Nanobody swaps against a Halomonas nuclear transport factor 2 family protein

Target sequence: MVRDQRALIDQYVNAYNAFDIEGMLAPLHDDVEFSSVRRGERNAHVRGQTQFRHLAEHAKRLFSSRQLRVLRYDLDQTPASVDVRFCGVLEFDMPDGPRQGETVEFEGRSEFTFQEGLIRRIIDIS

Starting nanobody binder, numbered sequentially along the chain: QVQLVESGGGLVQPGGRLRLSCAASGFRLIMAVLQWYRQSPGTERELVAAIYSGGDFTDYGDSVKGRFTISRDNAKTTVYLEMNSLKPEDTATYYCSADMFIRYYWGRGTQVTVSS

Predicted starting complex, target first:
């Protein structure tokens, strides 16, 4: 149901913002897939909760604070998607900047597929 | 400048062994998820192995689990892929990558060919 899909996405996003890895995993299917696509090229791809957990733990350490804000939900289509704005304060220097303590902001889009009442696939597009 | 340079590829017979190296510079290894991917003609890149920062956790694609080992040497800033019991299906270009969340870096690749 569409209402269940929104609840799963909100649960995931709220856990992300709370730095709550277990909360992020809770709405995920055992066989969850995650991909990141940047400028049309797939950069990251993990499968299963174990791989997802480790990627999420890595990403958590990159920021001293972070917020993923949903700007718009498009849930009446397949794949379902959300437009998001990310804002985070870096915990380390990037090689070419920005520096530790600086804010990173960008907008993106996340596509969600569902199976068995759980999130089966996430594709982050930026 | 971030650089990732793969080496150690070559032609090997089935059942053989190879060790790939990825020389990394311009960043601290612990700040990235370090990965090996491979791609055969006509297919999409597939994850072969990953080593996660800070946790010493490694993970592998199903087709290579038990045969391949990823490791890193922080002092030499190098990532390795030990490949044992090689099969014709392992023939591909192998790429080293570094995922730093807001930036993602790729090496140019090294060819591995498993053929009699």
């Amino acid at each position: 149901m569409v209402r269940d899909q929104r609840a799963l996405i909100d649960q995931y996003v709220n856990a992300y913002n709370a730095f709550d890895i277990e909360g992020m995993l809770a709405p995920l299917h055992d066989d969850v897939e995650f991909s990141s696509v940047r400028r049309g090229e797939r950069n990251a791809h993990v499968r299963g909760q174990t791989q997802f957990r480790h990627l999420a733990e890595h990403a958590k350490r990159l920021f001293s604070s972070r917020q993923l804000r949903v700007l718009r939900y498009d849930l009446d289509q397949t794949p379902a998607s959300v437009d998001v704005r990310f804002c985070g304060v870096l915990e380390f220097d990037m090689p070419d900047g920005p520096r530790q303590g600086e804010t990173v902001e960008f907008e993106g889009r996340s596509e969600f597929t569902f199976q068995e009442g759980l999130i089966r696939r996430i594709i982050d597009i930026s | 400048q971030v650089q990732l340079v793969e080496s150690g590829g070559g032609l090997v017979q089935p059942g053989g062994r190879l060790r790939l190296s990825c020389a990394a510079s311009g960043f601290r290894l612990i700040m990235a998820v370090l990965q090996w991917y491979r791609q055969s003609p006509g297919t999409e890149r597939e994850l072969v192995a990953a080593i996660y920062s800070g946790g010493d956790f490694t993970d592998y694609g199903d087709s290579v689990k038990g045969r391949f080992t990823i490791s890193r040497d922080n002092a030499k800033t190098t990532v390795y892929l030990e490949m044992n019991s090689l099969k014709p299906e392992d023939t591909a270009t192998y790429y080293c990558s570094a995922d730093m969340f807001i930036r993602y870096y790729w090496g140019r690749g090294t060819q591995v060919t498993v053929s009699s």

Nothing here is measured: every structure and every effect on binding is a model's prediction.

Q: Only predicted gains earn a place. Do the binder swaps arginine 28 to tyrosine, alanine 32 to leucine and aspartate 99 to asparagine qualify?

A: They don't; predicted binding goes down, and the starting design remains the incumbent. In CDR1, position 28 trades a faint touch on target Phe92 for one on target Arg61, and position 32 loses its brush with target His58. In CDR3, Asn99 hydrogen-bonds to target Glu41. The binder also sits differently, so no single swap can be blamed.

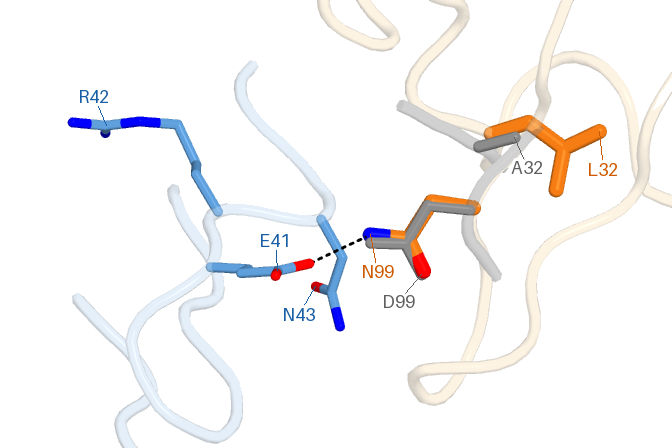
Aspartate 99 to asparagine and alanine 32 to leucine near target Glu41, Arg42 and Asn43, with the old binder laid onto the new pose, old side chains gray, new ones orange and target residues blue. Throughout, dashed lines are the polar contacts of just the one model drawn; some don't hold up in repeat predictions, and the text doesn't count them.

Q: How does arginine 103 to aspartate, in the binder's CDR3, rate as a modification?

A: Beneficial, the model predicts, and this becomes the incumbent. Arg103 packs on target Met94 and hydrogen-bonds to the backbone of target Gly97, whereas Asp103 only grazes target Arg38 and Met94. Elsewhere, binder Met31 and Asp59 gain hydrogen bonds to target His58 and His54, respectively. A negative charge plausibly suits the neighborhood of that target arginine better than a positive one.

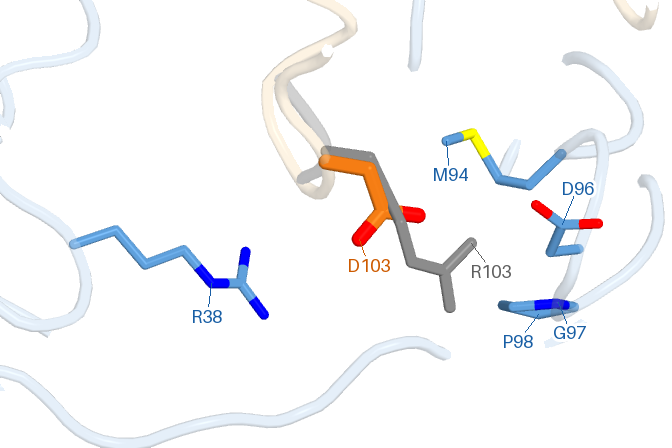
Arginine 103 to aspartate, with target Arg38, Met94 and Gly97.

Q: Can a binder with isoleucine 30 to valine, tyrosine 52 to phenylalanine and phenylalanine 101 to isoleucine out-bind the incumbent?

A: No, it is predicted to fall far short. Binder Phe101, in CDR3, nestles among target Leu62, Phe63, Phe86 and Phe106; Ile101 leaves the aromatic rings and lies against target His58, Ala59 and Leu62. Binder position 52 loses target His54, and position 30 its slight touch on His58. Leaving the aromatic cluster looks costly, though this round doesn't isolate it.

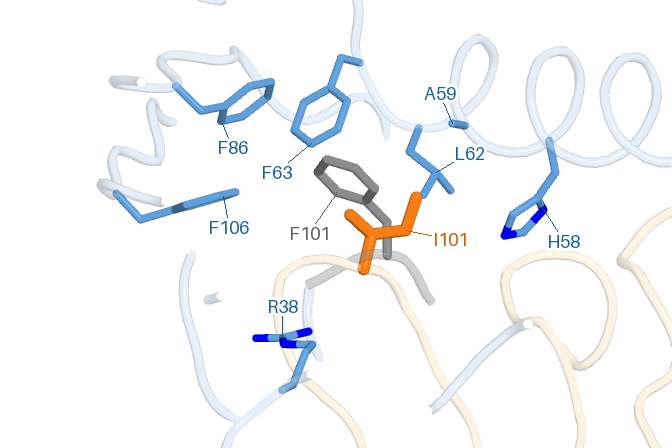
Phenylalanine 101 to isoleucine, with target His58, Leu62, Phe63, Phe86 and Phe106.

Q: Is the binder swap aspartate 99 to phenylalanine likely to harm binding?

A: No, it is predicted to be about neutral, and the incumbent stays. Where the aspartate barely reaches target Ala44 and Leu55, the ring packs on both. However, binder Glu44 loses its salt bridge to target Arg42, and binder Asp59 moves its hydrogen bond from target His54 to Gln51. Gains and losses may cancel.

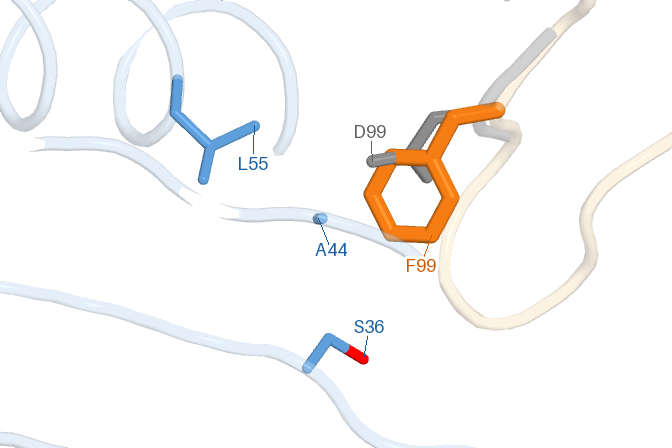
Aspartate 99 to phenylalanine, with target Ser36, Ala44 and Leu55.

Q: Should the binder swaps methionine 31 to arginine, phenylalanine 57 to alanine and aspartate 99 to phenylalanine go forward into affinity maturation?

A: Yes; they boost predicted binding greatly, and all three join the incumbent. Binder Arg31 still rests on target Phe92, though without the backbone bond to His58. Binder Ala57 still meets target His54, and Phe99 packs on target Leu55. Binder Ile102 shifts from target Met94 and Val104 toward Phe106. Since Phe99 alone ties, the gain seems to need at least one of its companions, but the contacts don't say which.

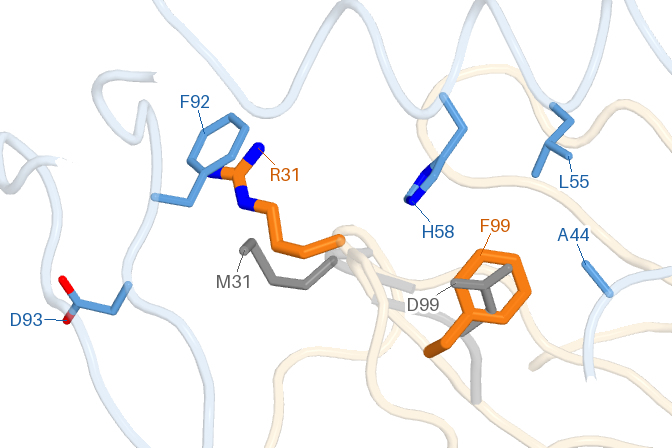
Methionine 31 to arginine and aspartate 99 to phenylalanine, with target Ala44, Leu55, His58 and Phe92.

Q: What is the verdict on serine 53 to threonine with aspartate 59 to asparagine, both in the binder's CDR2: tighter, looser or the same?

A: Much looser, by prediction. Thr53 preserves the serine's hydrogen bonds to target His58 and Arg61. Asn59 still packs on target Gln51 but loses the aspartate's packing and hydrogen bond with target His54. Binder Phe27 and Tyr105 also leave target Pro95. A carboxylate may suit the histidine better than an amide, but that bond also vanishes in the earlier tie, so it is probably not the whole story.

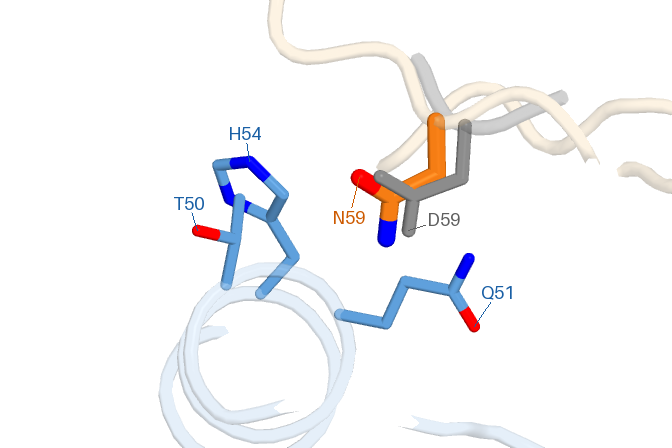
Aspartate 59 to asparagine, with target Thr50, Gln51 and His54.

Q: If only improvements are worth making, do the binder swaps valine 33 to glutamine and phenylalanine 101 to tyrosine qualify?

A: They don't; the predicted result is far worse, with no trustworthy binding arrangement from which to read new contacts. In the incumbent, Val33 leans on target His58 and Phe101 occupies the target's aromatic cluster. Both swaps put polar groups where nonpolar ones pack, and either could be responsible.

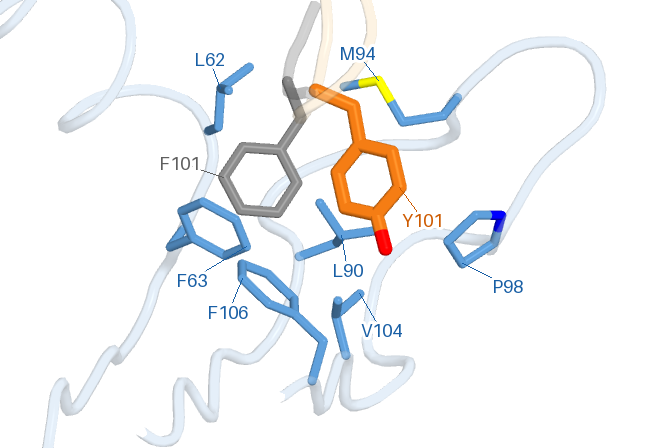
Phenylalanine 101 to tyrosine, with target Leu62, Phe63, Val104 and Phe106.

Q: How does methionine 100 to leucine, in the binder's CDR3, rate?

A: Harmful, according to the prediction. Met100 spans target Leu62, Met94 and Pro95, and its backbone hydrogen-bonds to target His58. Leu100 retains only Pro95, while binder Phe27 and Tyr105 slip off that proline. In this setting, the shorter, branched side chain seems to fit less well.

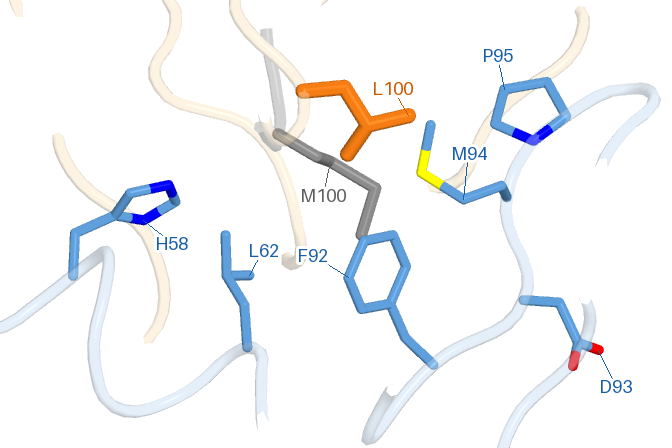
Methionine 100 to leucine, with target His58, Leu62, Met94 and Pro95.

Q: Can the binder beat the incumbent with phenylalanine 99 to tyrosine and phenylalanine 101 to aspartate?

A: No, its predicted binding falls far short. Tyr99 adds target Asn43, Ala44 and His58 to the existing Leu55 contact. Asp101 gains a backbone hydrogen bond to target Arg38 and keeps Leu62, but abandons Phe63, Phe86 and Phe106. A small charged group is a poor match for that greasy site and is the likelier culprit.

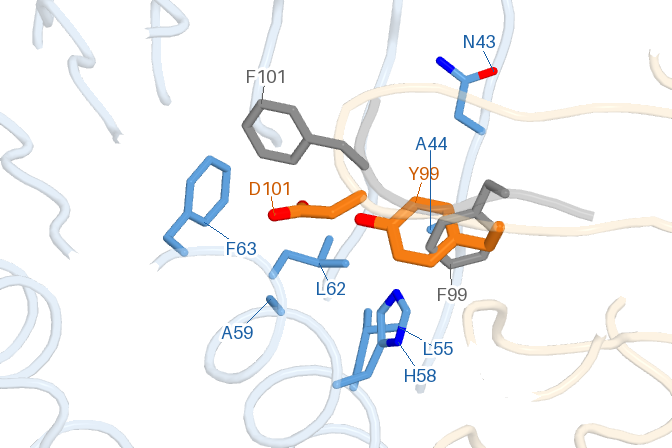
Phenylalanine 101 to aspartate and phenylalanine 99 to tyrosine, with target Asn43, Ala44, Leu55, Leu62 and Phe63.

Q: Is tyrosine 52 to glutamine, in the binder's CDR2, likely to hurt?

A: Yes, it is predicted to be very harmful. The tyrosine lies across His54 and Leu55 on a target helix, while the glutamine holds only His54. Binder Tyr105 also loses target Pro95 and Asp96. A slim polar side chain apparently cannot cover the leucine as the ring does.

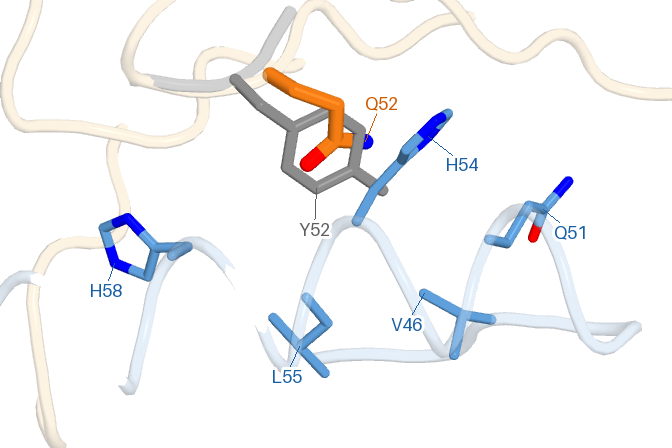
Tyrosine 52 to glutamine, with target His54, Leu55 and His58.

Q: Does the binder swap tyrosine 52 to methionine belong in affinity maturation?

A: No; it badly undermines predicted binding. Like glutamine, methionine keeps target His54 and misses Leu55, and binder Met100 comes off target Met94. Hydrophobicity alone thus seems insufficient. Phenylalanine, tried alongside other swaps, keeps Leu55 but misses His54, so only tyrosine has bridged both.

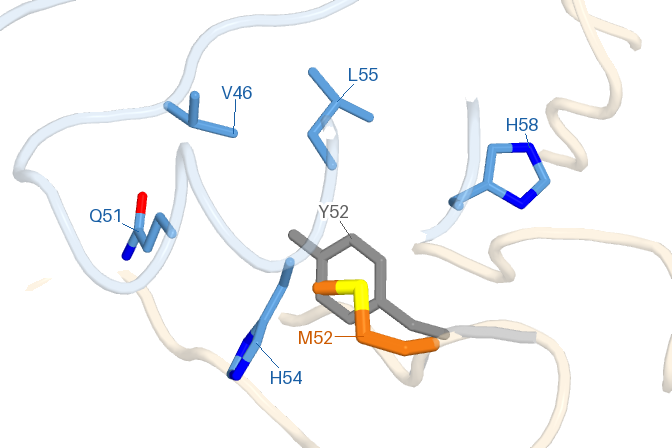
Tyrosine 52 to methionine, with target His54, Leu55 and His58.

Q: Tighter, looser or the same: what does serine 53 to tyrosine do to the binder's grip?

A: Looser, in the model. The serine hydrogen-bonds to target His58 and Arg61. The tyrosine packs on Arg61 and makes a backbone bond to His58, but loses the side-chain bonds. Binder Arg31 gains hydrogen bonds, while Met100 and Phe101 shed contacts. The bulky ring may disturb the seating of CDR3.

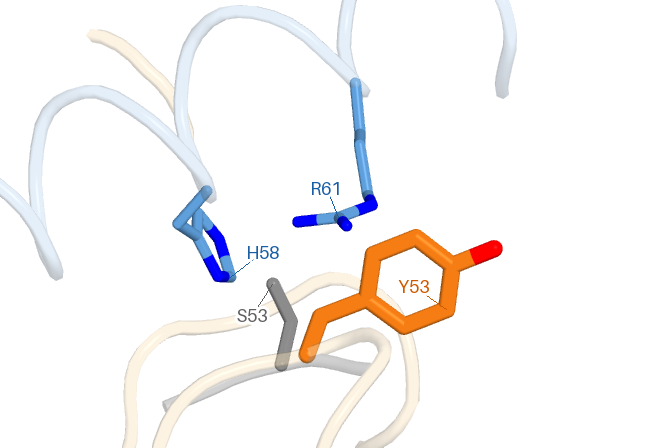
Serine 53 to tyrosine, with target His58 and Arg61.

Q: On a budget reserved for gains, do the binder swaps glycine 26 to isoleucine, arginine 31 to threonine and threonine 58 to methionine qualify?

A: They don't; predicted binding drops sharply. Position 26 loses a faint contact with target Pro95, Thr31 still packs on target Phe92, and position 58 still skims target His54. These small local changes don't explain the drop, although binder Ser53, Met100 and Phe101 all lose contacts around target His58, Arg61 and Leu62.

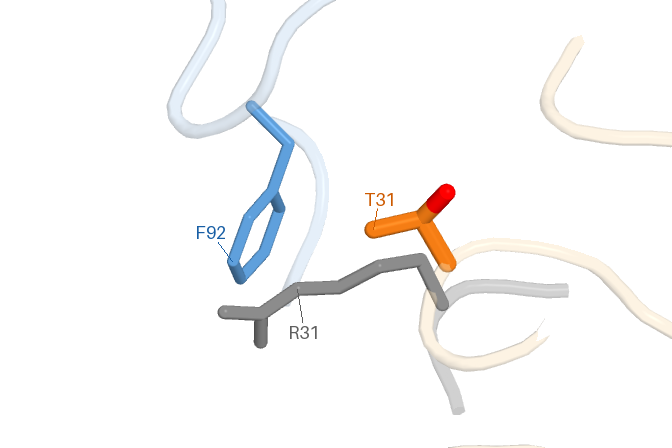
Arginine 31 to threonine, with target Phe92.

Q: How do the binder swaps glycine 54 to asparagine and phenylalanine 99 to leucine rate together?

A: Harmful to predicted binding. Asn54 packs on target Arg61, which the glycine hardly reaches, but neighboring binder Ser53 loses its backbone bond to that arginine. Leu99 only brushes target Leu55, where the ring packs firmly. Either a disturbed CDR2 or the smaller side chain at 99 could account for the loss.

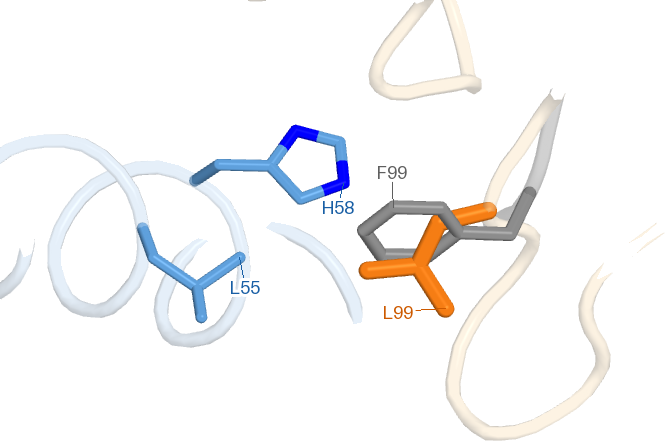
Phenylalanine 99 to leucine, with target Leu55 and His58.

Q: Can methionine 100 to leucine with tyrosine 104 to glycine, both in the binder's CDR3, out-bind the incumbent?

A: Yes, the model says it can, and both swaps enter the incumbent. Gly104 gives up most of the tyrosine's contact with target Asn43 and Ala44. Leu100 loses target His58 and Leu62 but now packs on Phe92, Met94 and Pro95. Binder Arg31 gains Leu62 and hydrogen bonds to target His58 and Arg61. Because Leu100 alone does worse, Gly104 makes the difference here, perhaps by letting the loop resettle.

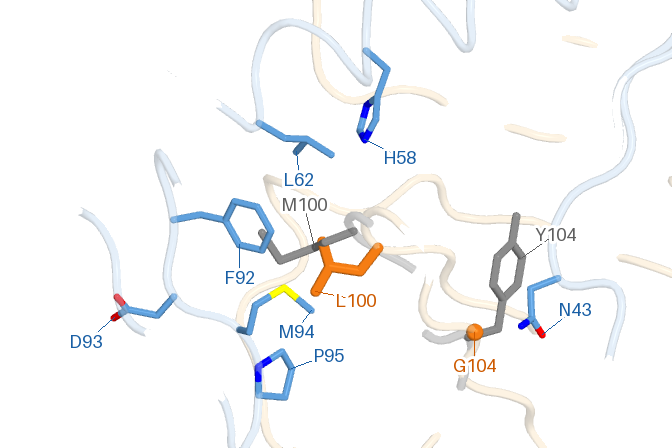
Methionine 100 to leucine and tyrosine 104 to glycine, with target Asn43, Phe92, Met94 and Pro95.

Q: Are the binder swaps arginine 31 to histidine, phenylalanine 99 to tryptophan and aspartate 103 to tryptophan likely to do harm?

A: Yes, harm is predicted, and the incumbent stands. His31 keeps target His58 and Phe92 but lacks the arginine's bonds to the backbones of target Arg61 and Glu91. Trp99 adds target Phe34. Trp103 packs on target Arg38 and Met94, replacing the salt bridge that Asp103 now makes with Arg38. The added packing apparently doesn't repay the lost polar contacts.

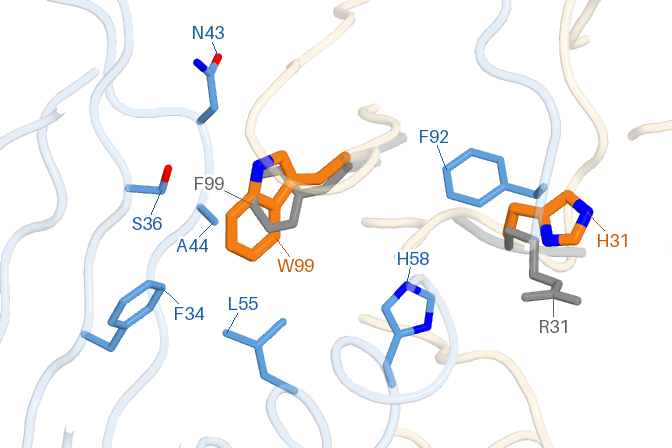
Phenylalanine 99 to tryptophan and arginine 31 to histidine, with target Phe34, Ser36, Leu55, His58 and Phe92.

Q: Should the binder swaps glycine 54 to aspartate, leucine 100 to asparagine and tyrosine 105 to methionine advance to affinity maturation?

A: No; they weaken predicted binding. Asp54 packs on target Arg61, and position 105 exchanges a light touch on target Pro95 for one on Asn43. Asn100 merely grazes target Leu62 and Met94, giving up the leucine's packing on Phe92, Met94 and Pro95. A polar amide probably suits that nonpolar patch poorly, though its share of the loss is unknown.

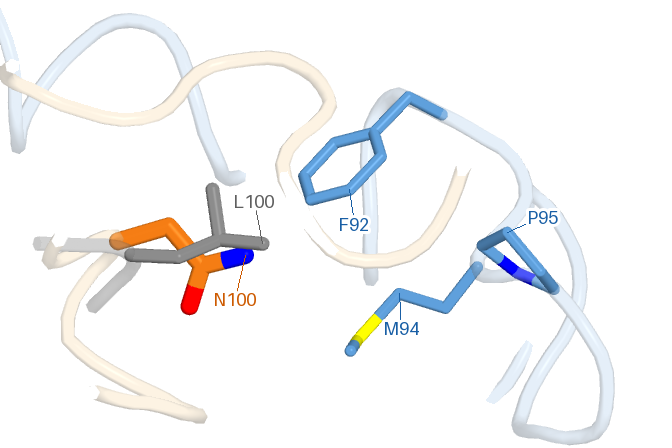
Leucine 100 to asparagine, with target Phe92, Met94 and Pro95.

The best design overall carries Arg31, Ala57, Phe99, Leu100, Asp103 and Gly104. It is predicted to bind far better than the starting nanobody, with a confidently modelled interface.

Final sequence: QVQLVESGGGLVQPGGRLRLSCAASGFRLIRAVLQWYRQSPGTERELVAAIYSGGDATDYGDSVKGRFTISRDNAKTTVYLEMNSLKPEDTATYYCSAFLFIDGYWGRGTQVTVSS

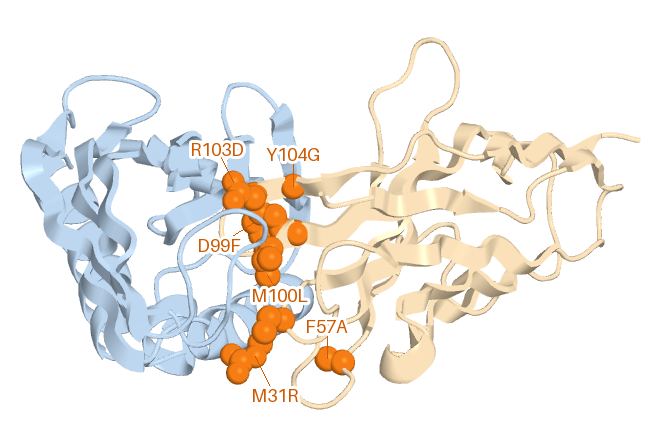
The final complex, with the target pale blue, the binder pale orange and the side chains that differ from the start as orange spheres.

Against this target, the predictions favor a nonpolar CDR3 core with well-placed polar contacts around it. Binder Phe101 fits among target Phe63, Phe86 and Phe106, with Ile102 alongside. Binder Phe99 covers target Ala44 and Leu55, though it brings no gain alone. Position 100 suits a hydrophobic side chain against target Met94 and Pro95, with leucine favored only alongside Gly104. Position 103 prefers aspartate to arginine, next to target Arg38.

Along the target helix bearing His54, Leu55 and His58, the predictions favor tyrosine at binder position 52 and a small hydrogen-bonding serine at 53. With less certainty, they favor binder Asp59 beside target His54 and binder Arg31 reaching target Glu91 and Phe92.

The clearest things to avoid are trading binder Tyr52 for a flexible side chain and putting a bulky ring at 53. Every design that replaces binder Phe101 or Gly54 also fares worse in prediction, though always in the company of other swaps.